# Designing a minibinder against a Brachybacterium minor capsid protein

The site on this Brachybacterium minor capsid protein posed a problem of mixed chemistry. Its strands and loops placed hydrophobic side chains among acidic, basic and polar ones, so a binder had to cover greasy surface without leaving nearby charges cut off from water or a partner. All structures and binding outcomes described here were computer predictions, with designs ranked by a model's assessment of the interface and nothing measured.

Target sequence: MTPPESHDDLIVRGIAEAMHAAGAGTWRPTGTYQEGETAITVGALPASPARAVALTTYGSEDDPVLADSLVMVQATIRGTTDPRTVNATAAALFDLLHGRTGFTLAGVPVILARRVSWARLGRDEGGRWRRSENYYLNTHHPSAHRTF

Starting minibinder, 73 residues: NEEKEKAKKEFMKKYAQAKRARLVYVTKIEIVIEDEERHGHHSHEQEEEVKRALKDFIEALKDLLEALIKLLQ

Computed backbone of the complex, before any changes:
């Protein structure tokens, strides 16, 4: 039996599915990615294909009274030896999330999504360019002691 | 008593709604300001989004004040 998805797991899956639907990458969590794809994964960049996006939650600010959780998501993006490839993937994600209000990610209500920072991570051993993209998502997260 | 607890819960609900509506409104304004500074213009769609967000925020504030008045009675 698969463990139930946490709030964080739903958000990550929701972003992955939104990217897939927009053509910004391929989300295939139970299969194998093809060389020509931009693989979307959770936690770590895969060895292949060259183009990939790893999605990770790395923190939250959880209101103790209101059912509001700000979830911090990092997208680590790898392209090809052409730096425009990683830039294009980062731009597609930015167009998908930044400034968007009143939407859902895998059923989680998101009040607002914004990119708060990004950085170039240089090239890997294969000469492929990488970027780190940090998003803050203000979400509605009811729990046992916060229902507002 | 039961009526007082119901009023407290309603107040907290309206407070949360106003907080969220404010966040949306301020963000929509910031986006318009950023686009004006960067490109010298913004879209009609952005203007309509700001108007809708402001209307929602004002309505949320009205609801919050009503809930506060009932709570203080």

The starting design met the target through its first helix. Each variant was compared with the parent, the best design up to that point. Edits always refer to binder residues.

1. The first variant carried K13V, at a lysine in the first helix that only grazed target F148. It ranked about level with the parent and was not kept. The valine packed against F148, while binder K9 lost its contact with that residue, so one contact may simply have replaced another.

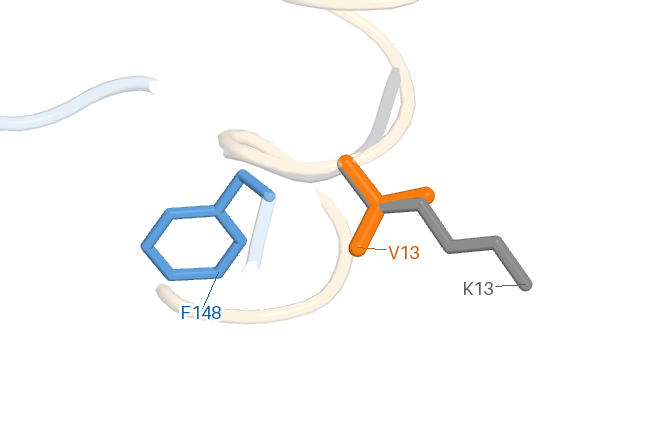
K13V beside target F148, with the old side chain in gray, the new one in orange and the target in blue. In every panel, a dashed line is a polar contact in that particular model; the discussion ignores those that don't recur across predictions.

2. K13V was next paired with R20I. Whereas K13 only brushed target F148, binder R20 formed a salt bridge with target D68, lay against I111 and hydrogen-bonded to the backbone of F148. Predicted affinity fell sharply, and the binder could no longer be placed reliably. Since K13V alone had been neutral, the loss pointed to R20I, probably because isoleucine offered neither a charge nor a side-chain hydrogen-bond donor.

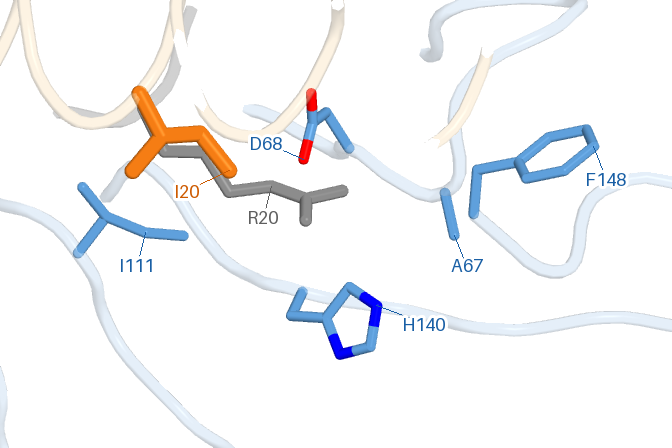
R20I, superimposed on the parent's pose, with target A67, D68, I111, H140 and F148.

3. M12A shortened a methionine in the first helix that rested against target F148. The variant ranked worse. Alanine still touched F148, but binder K19 no longer packed against target L66. A methyl group probably covered less of the phenylalanine than the long, flexible methionine had, even though the contact survived.

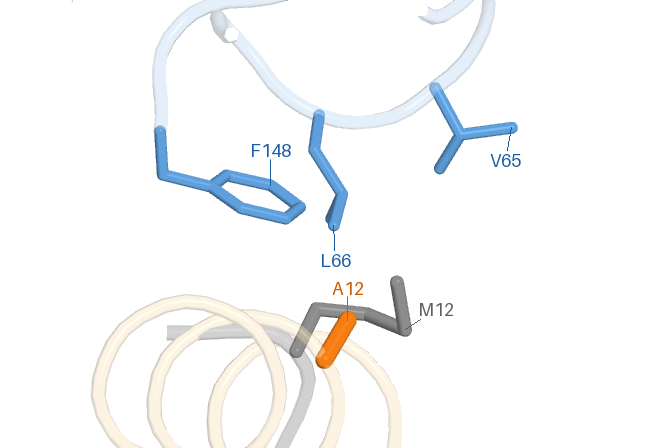
M12A with target V65, L66 and F148.

4. A16L enlarged an alanine, one helical turn further along, that touched both target L66 and F148. The result was a predicted loss. Leucine kept only the L66 contact, and although binder K13 now reached F148, R20 lost its hydrogen bond to that residue's backbone and K28 lost its packing against target T101. The larger side chain may have crowded a close fit and displaced F148.

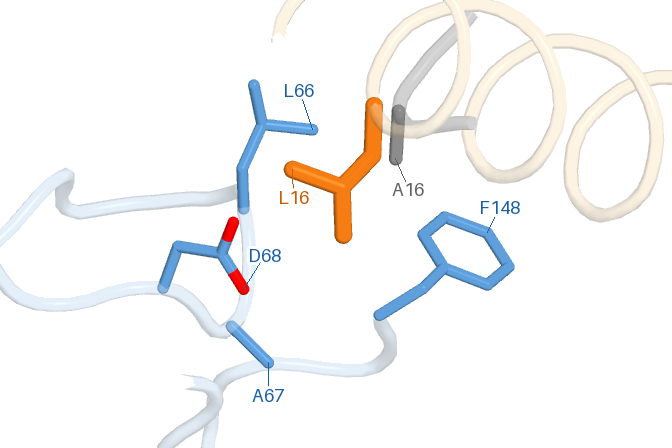
A16L with target L66, A67, D68 and F148.

5. R20A cut back the arginine that engaged target D68, I111 and the F148 backbone. Predicted affinity fell, and no dependable binding arrangement emerged. As a lone edit, it tied the loss directly to position 20, where alanine presumably lacked both the reach and the polar groups to maintain those interactions.

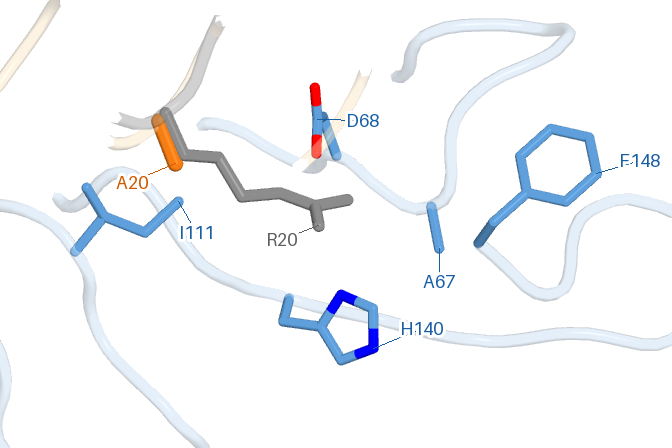
R20A with target A67, D68, I111, H140 and F148.

6. T27I replaced a threonine in the first helix that lay against target L112. The ranking was essentially unchanged, and the parent stayed. Isoleucine also touched L112, but binder L23 lost its contacts with target L112 and N138. Any benefit from a more hydrophobic side chain may have been offset by that neighbor's poorer fit.

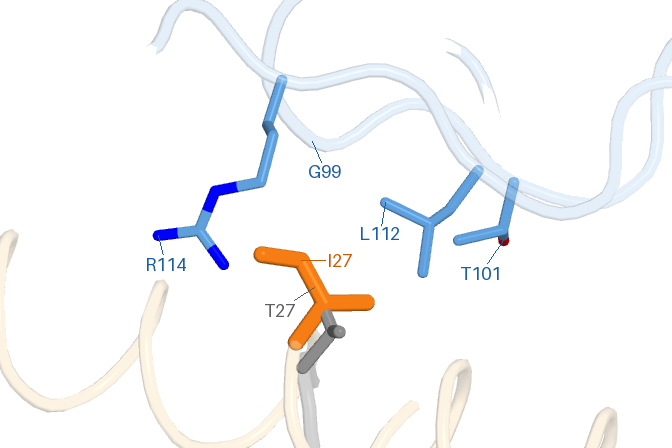
T27I with target G99, T101, L112 and R114.

7. R20Q put a neutral amide in place of the arginine that bridged target D68, I111 and F148. This variant ranked far worse, and its position on the target was uncertain. Glutamine could still donate hydrogen bonds, so polarity alone appeared insufficient. The site probably needed arginine's charge, its length or both.

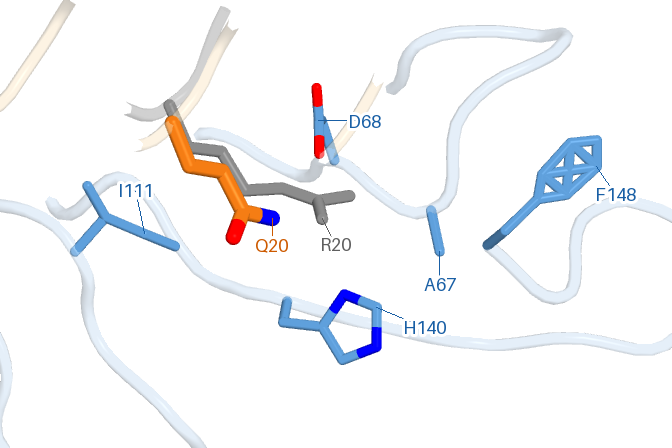
R20Q with target A67, D68, I111, H140 and F148.

8. Y15L and R20M together changed a tyrosine that leaned on target L66 and the arginine that met D68, I111 and F148. A large predicted loss followed, with no trustworthy pose from which to read contacts. Methionine was long but uncharged, so a missing salt bridge was again a plausible cause. Neither edit was tried alone, however, and their shares of the loss remained unknown.

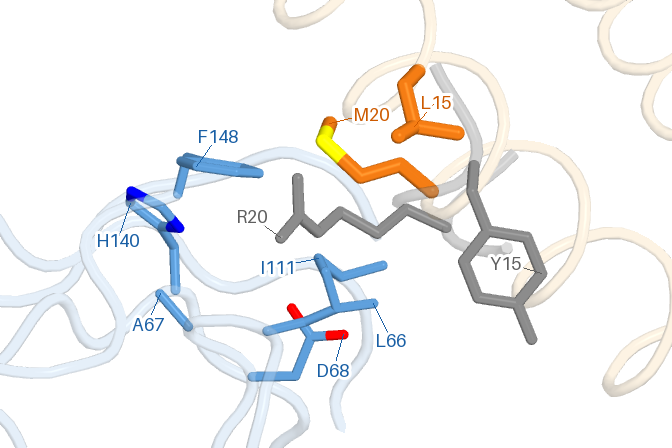
Y15L and R20M with target L66, A67, D68, I111, H140 and F148.

9. A7L in the first helix and V50I in the second altered two residues that had no consistent contact with the target. The variant ranked better and became the parent, carrying both edits forward. Neither new residue engaged the target, and binder K28 lost its packing against target T101, so the contacts did not explain the gain. Larger hydrophobic side chains might have steadied the binder's own fold, but neither edit could be credited separately.

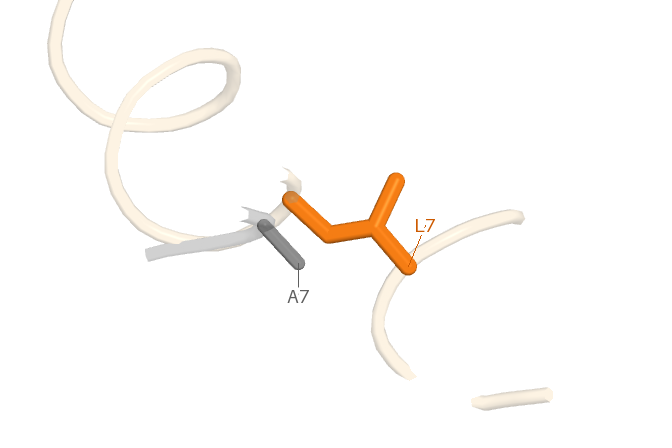
A7L, with no target residue near enough to be drawn.

10. R20P and T27I were made on this new parent, replacing the arginine that held target D68, I111 and F148 and the threonine beside L112. Predicted affinity dropped steeply, and the model found no convincing placement. T27I had been neutral in the earlier parent, making R20P the likelier cause. Proline removed the arginine's chemistry and, lacking a backbone amide hydrogen, may also have distorted the helix.

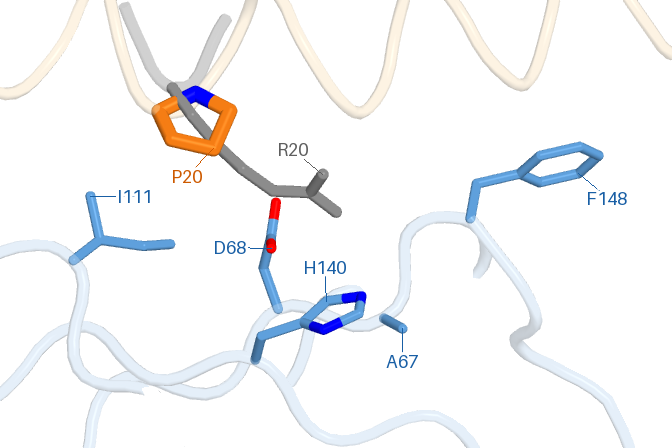
R20P, superimposed on the parent's pose, with target A67, D68, I111, H140 and F148.

11. I33E exchanged an isoleucine in the first helix, which made no lasting target contact, for an acidic residue. It brought a predicted gain and joined the parent. Glutamate made no lasting contact either, leaving the result unexplained at the interface. A charged side chain may have suited this part of the binder's surface better than a hydrophobic one.

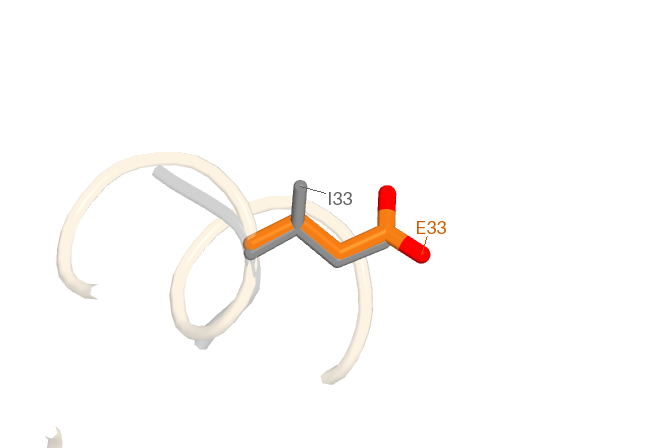
I33E, with no target residue close enough to appear.

12. A53N changed an alanine in the second helix that had no regular partner on the target. Predicted affinity rose, and this variant became the parent. The asparagine had no such partner either, but binder K28 gained a hydrogen bond to the backbone of target G99. That bond may have contributed, although how an edit on the other helix encouraged it was unclear.

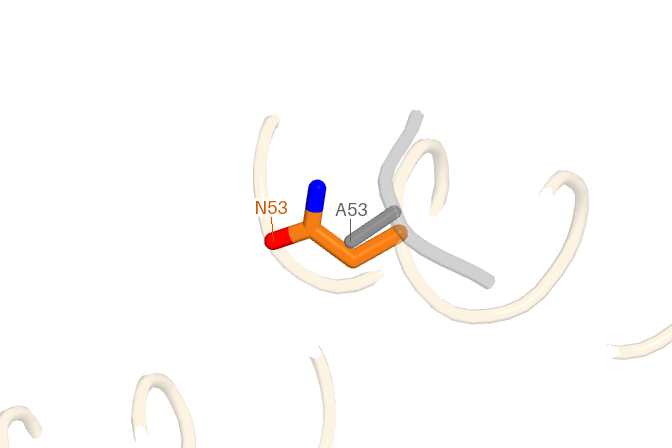
A53N, with no target residue within drawing range.

13. K28Y and E30W put aromatic residues in place of the lysine bonded to the backbone of target G99 and the glutamate paired with target R114. The variant ranked far worse than the parent. Tyrosine only skimmed G99, and tryptophan found no stable contact. Target R114 also lost its packing with binder T27 and its salt bridge with binder E34, while new contacts formed from binder I31 to target G99 and from E34 to target H98. Depriving R114 of both acidic partners was a plausible cause, but the effects of the two edits could not be separated.

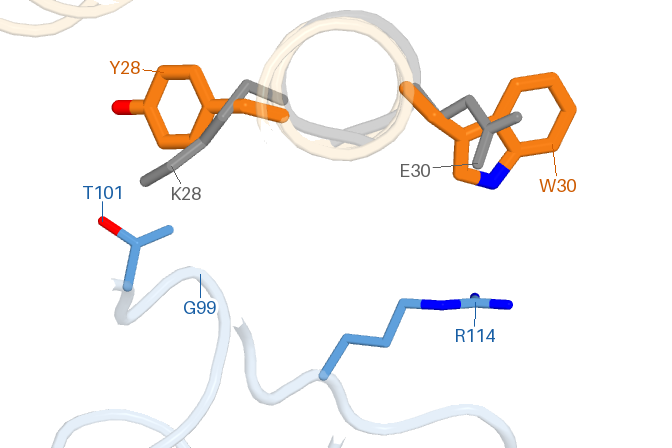
K28Y and E30W with target G99, T101 and R114.

14. K13W placed a large aromatic side chain where lysine lightly touched target F148. Predicted affinity held about steady, and the edit was not adopted. Tryptophan packed against F148, but binder A16 lost its own contact there. As with valine at this position, the new contact seemed to come at a neighbor's expense.

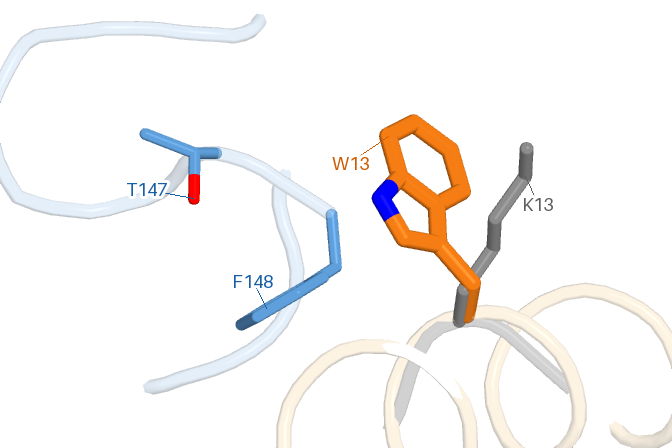
K13W with target T147 and F148.

15. M12L swapped the methionine lying against target F148 for a branched residue of similar size. This gave a predicted loss. Leucine still touched F148, and binder K13 now did too, so the contacts alone did not account for it. Taken with the alanine result, it suggested that methionine's reach and flexibility mattered beyond simple hydrophobicity.

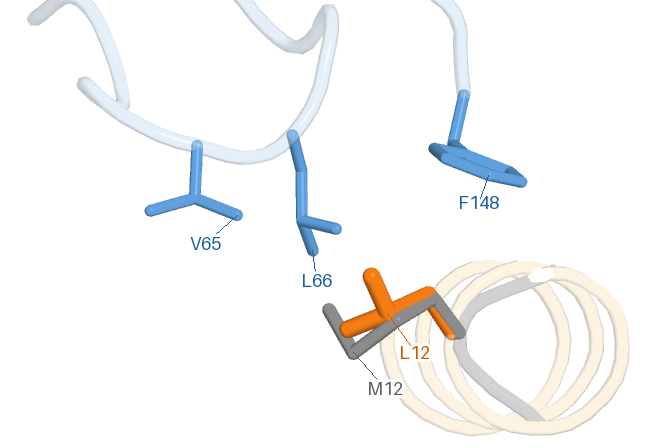
M12L with target V65, L66 and F148.

16. M12A was tried again, now trimming the methionine beside target F148 in the current parent. This time the variant ranked far worse. Alanine again kept a contact with F148, probably a less extensive one than methionine's. The edit thus hurt in both backgrounds, though the contacts did not show why the penalty was larger here.

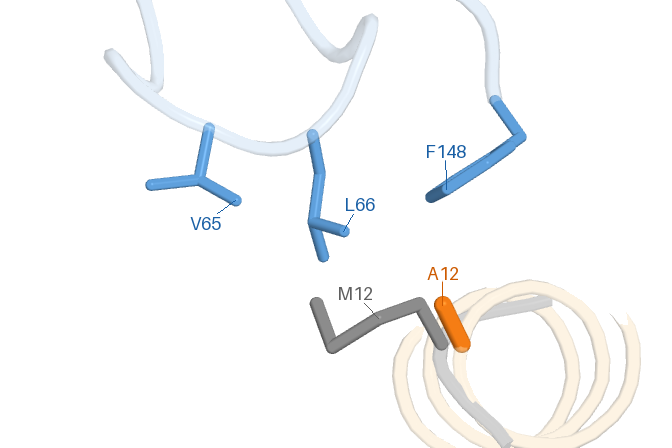
M12A with target V65, L66 and F148.

The best design overall was variant 12, which carried A7L, I33E, V50I and A53N. It ranked far better than the starting design, and its interface was predicted with confidence.

Final sequence: NEEKEKLKKEFMKKYAQAKRARLVYVTKIEIVEEDEERHGHHSHEQEEEIKRNLKDFIEALKDLLEALIKLLQ

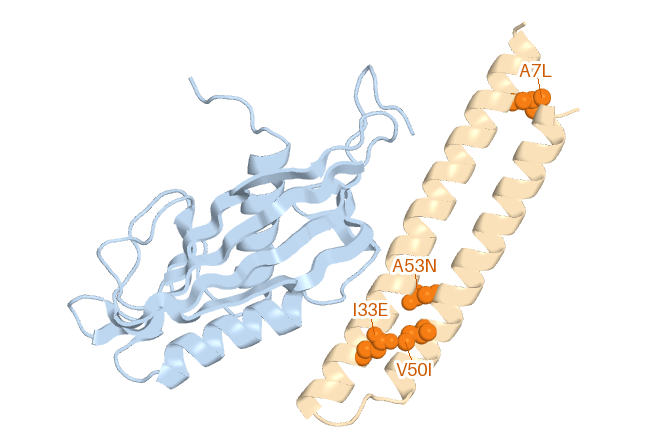
The whole final complex, with the target in pale blue, the binder in pale orange and side chains that differ from the start as orange spheres.

For this target, the predictions favored a single contact helix that matched each patch of the site's chemistry. Arginine at binder position 20 had the strongest support, linking target D68, I111 and the F148 backbone, and every variant without it lost predicted affinity and a reliable pose. Around target L66 and F148, the model preferred a flexible methionine at 12 and a small alanine at 16, flanked by binder K9, Y15 and K19, the last also paired with target D63.

Further along, the favored design set binder L23, V24, T27 and I31 against target N138, T101, L112 and H98, respectively. It offered a hydrogen-bond donor, K28, to the backbone of target G99 and two acids, E30 and E34, to target R114, although these positions were tested less thoroughly or not at all.

The predictions argued against uncharged replacements at 20, shortening or branching at 12, added bulk at 16, and aromatic residues at 28 and 30 together. More hydrophobic side chains at 13 or 27 made little difference. Every predicted gain came from edits outside the steady contacts, with the interface side chains left in place.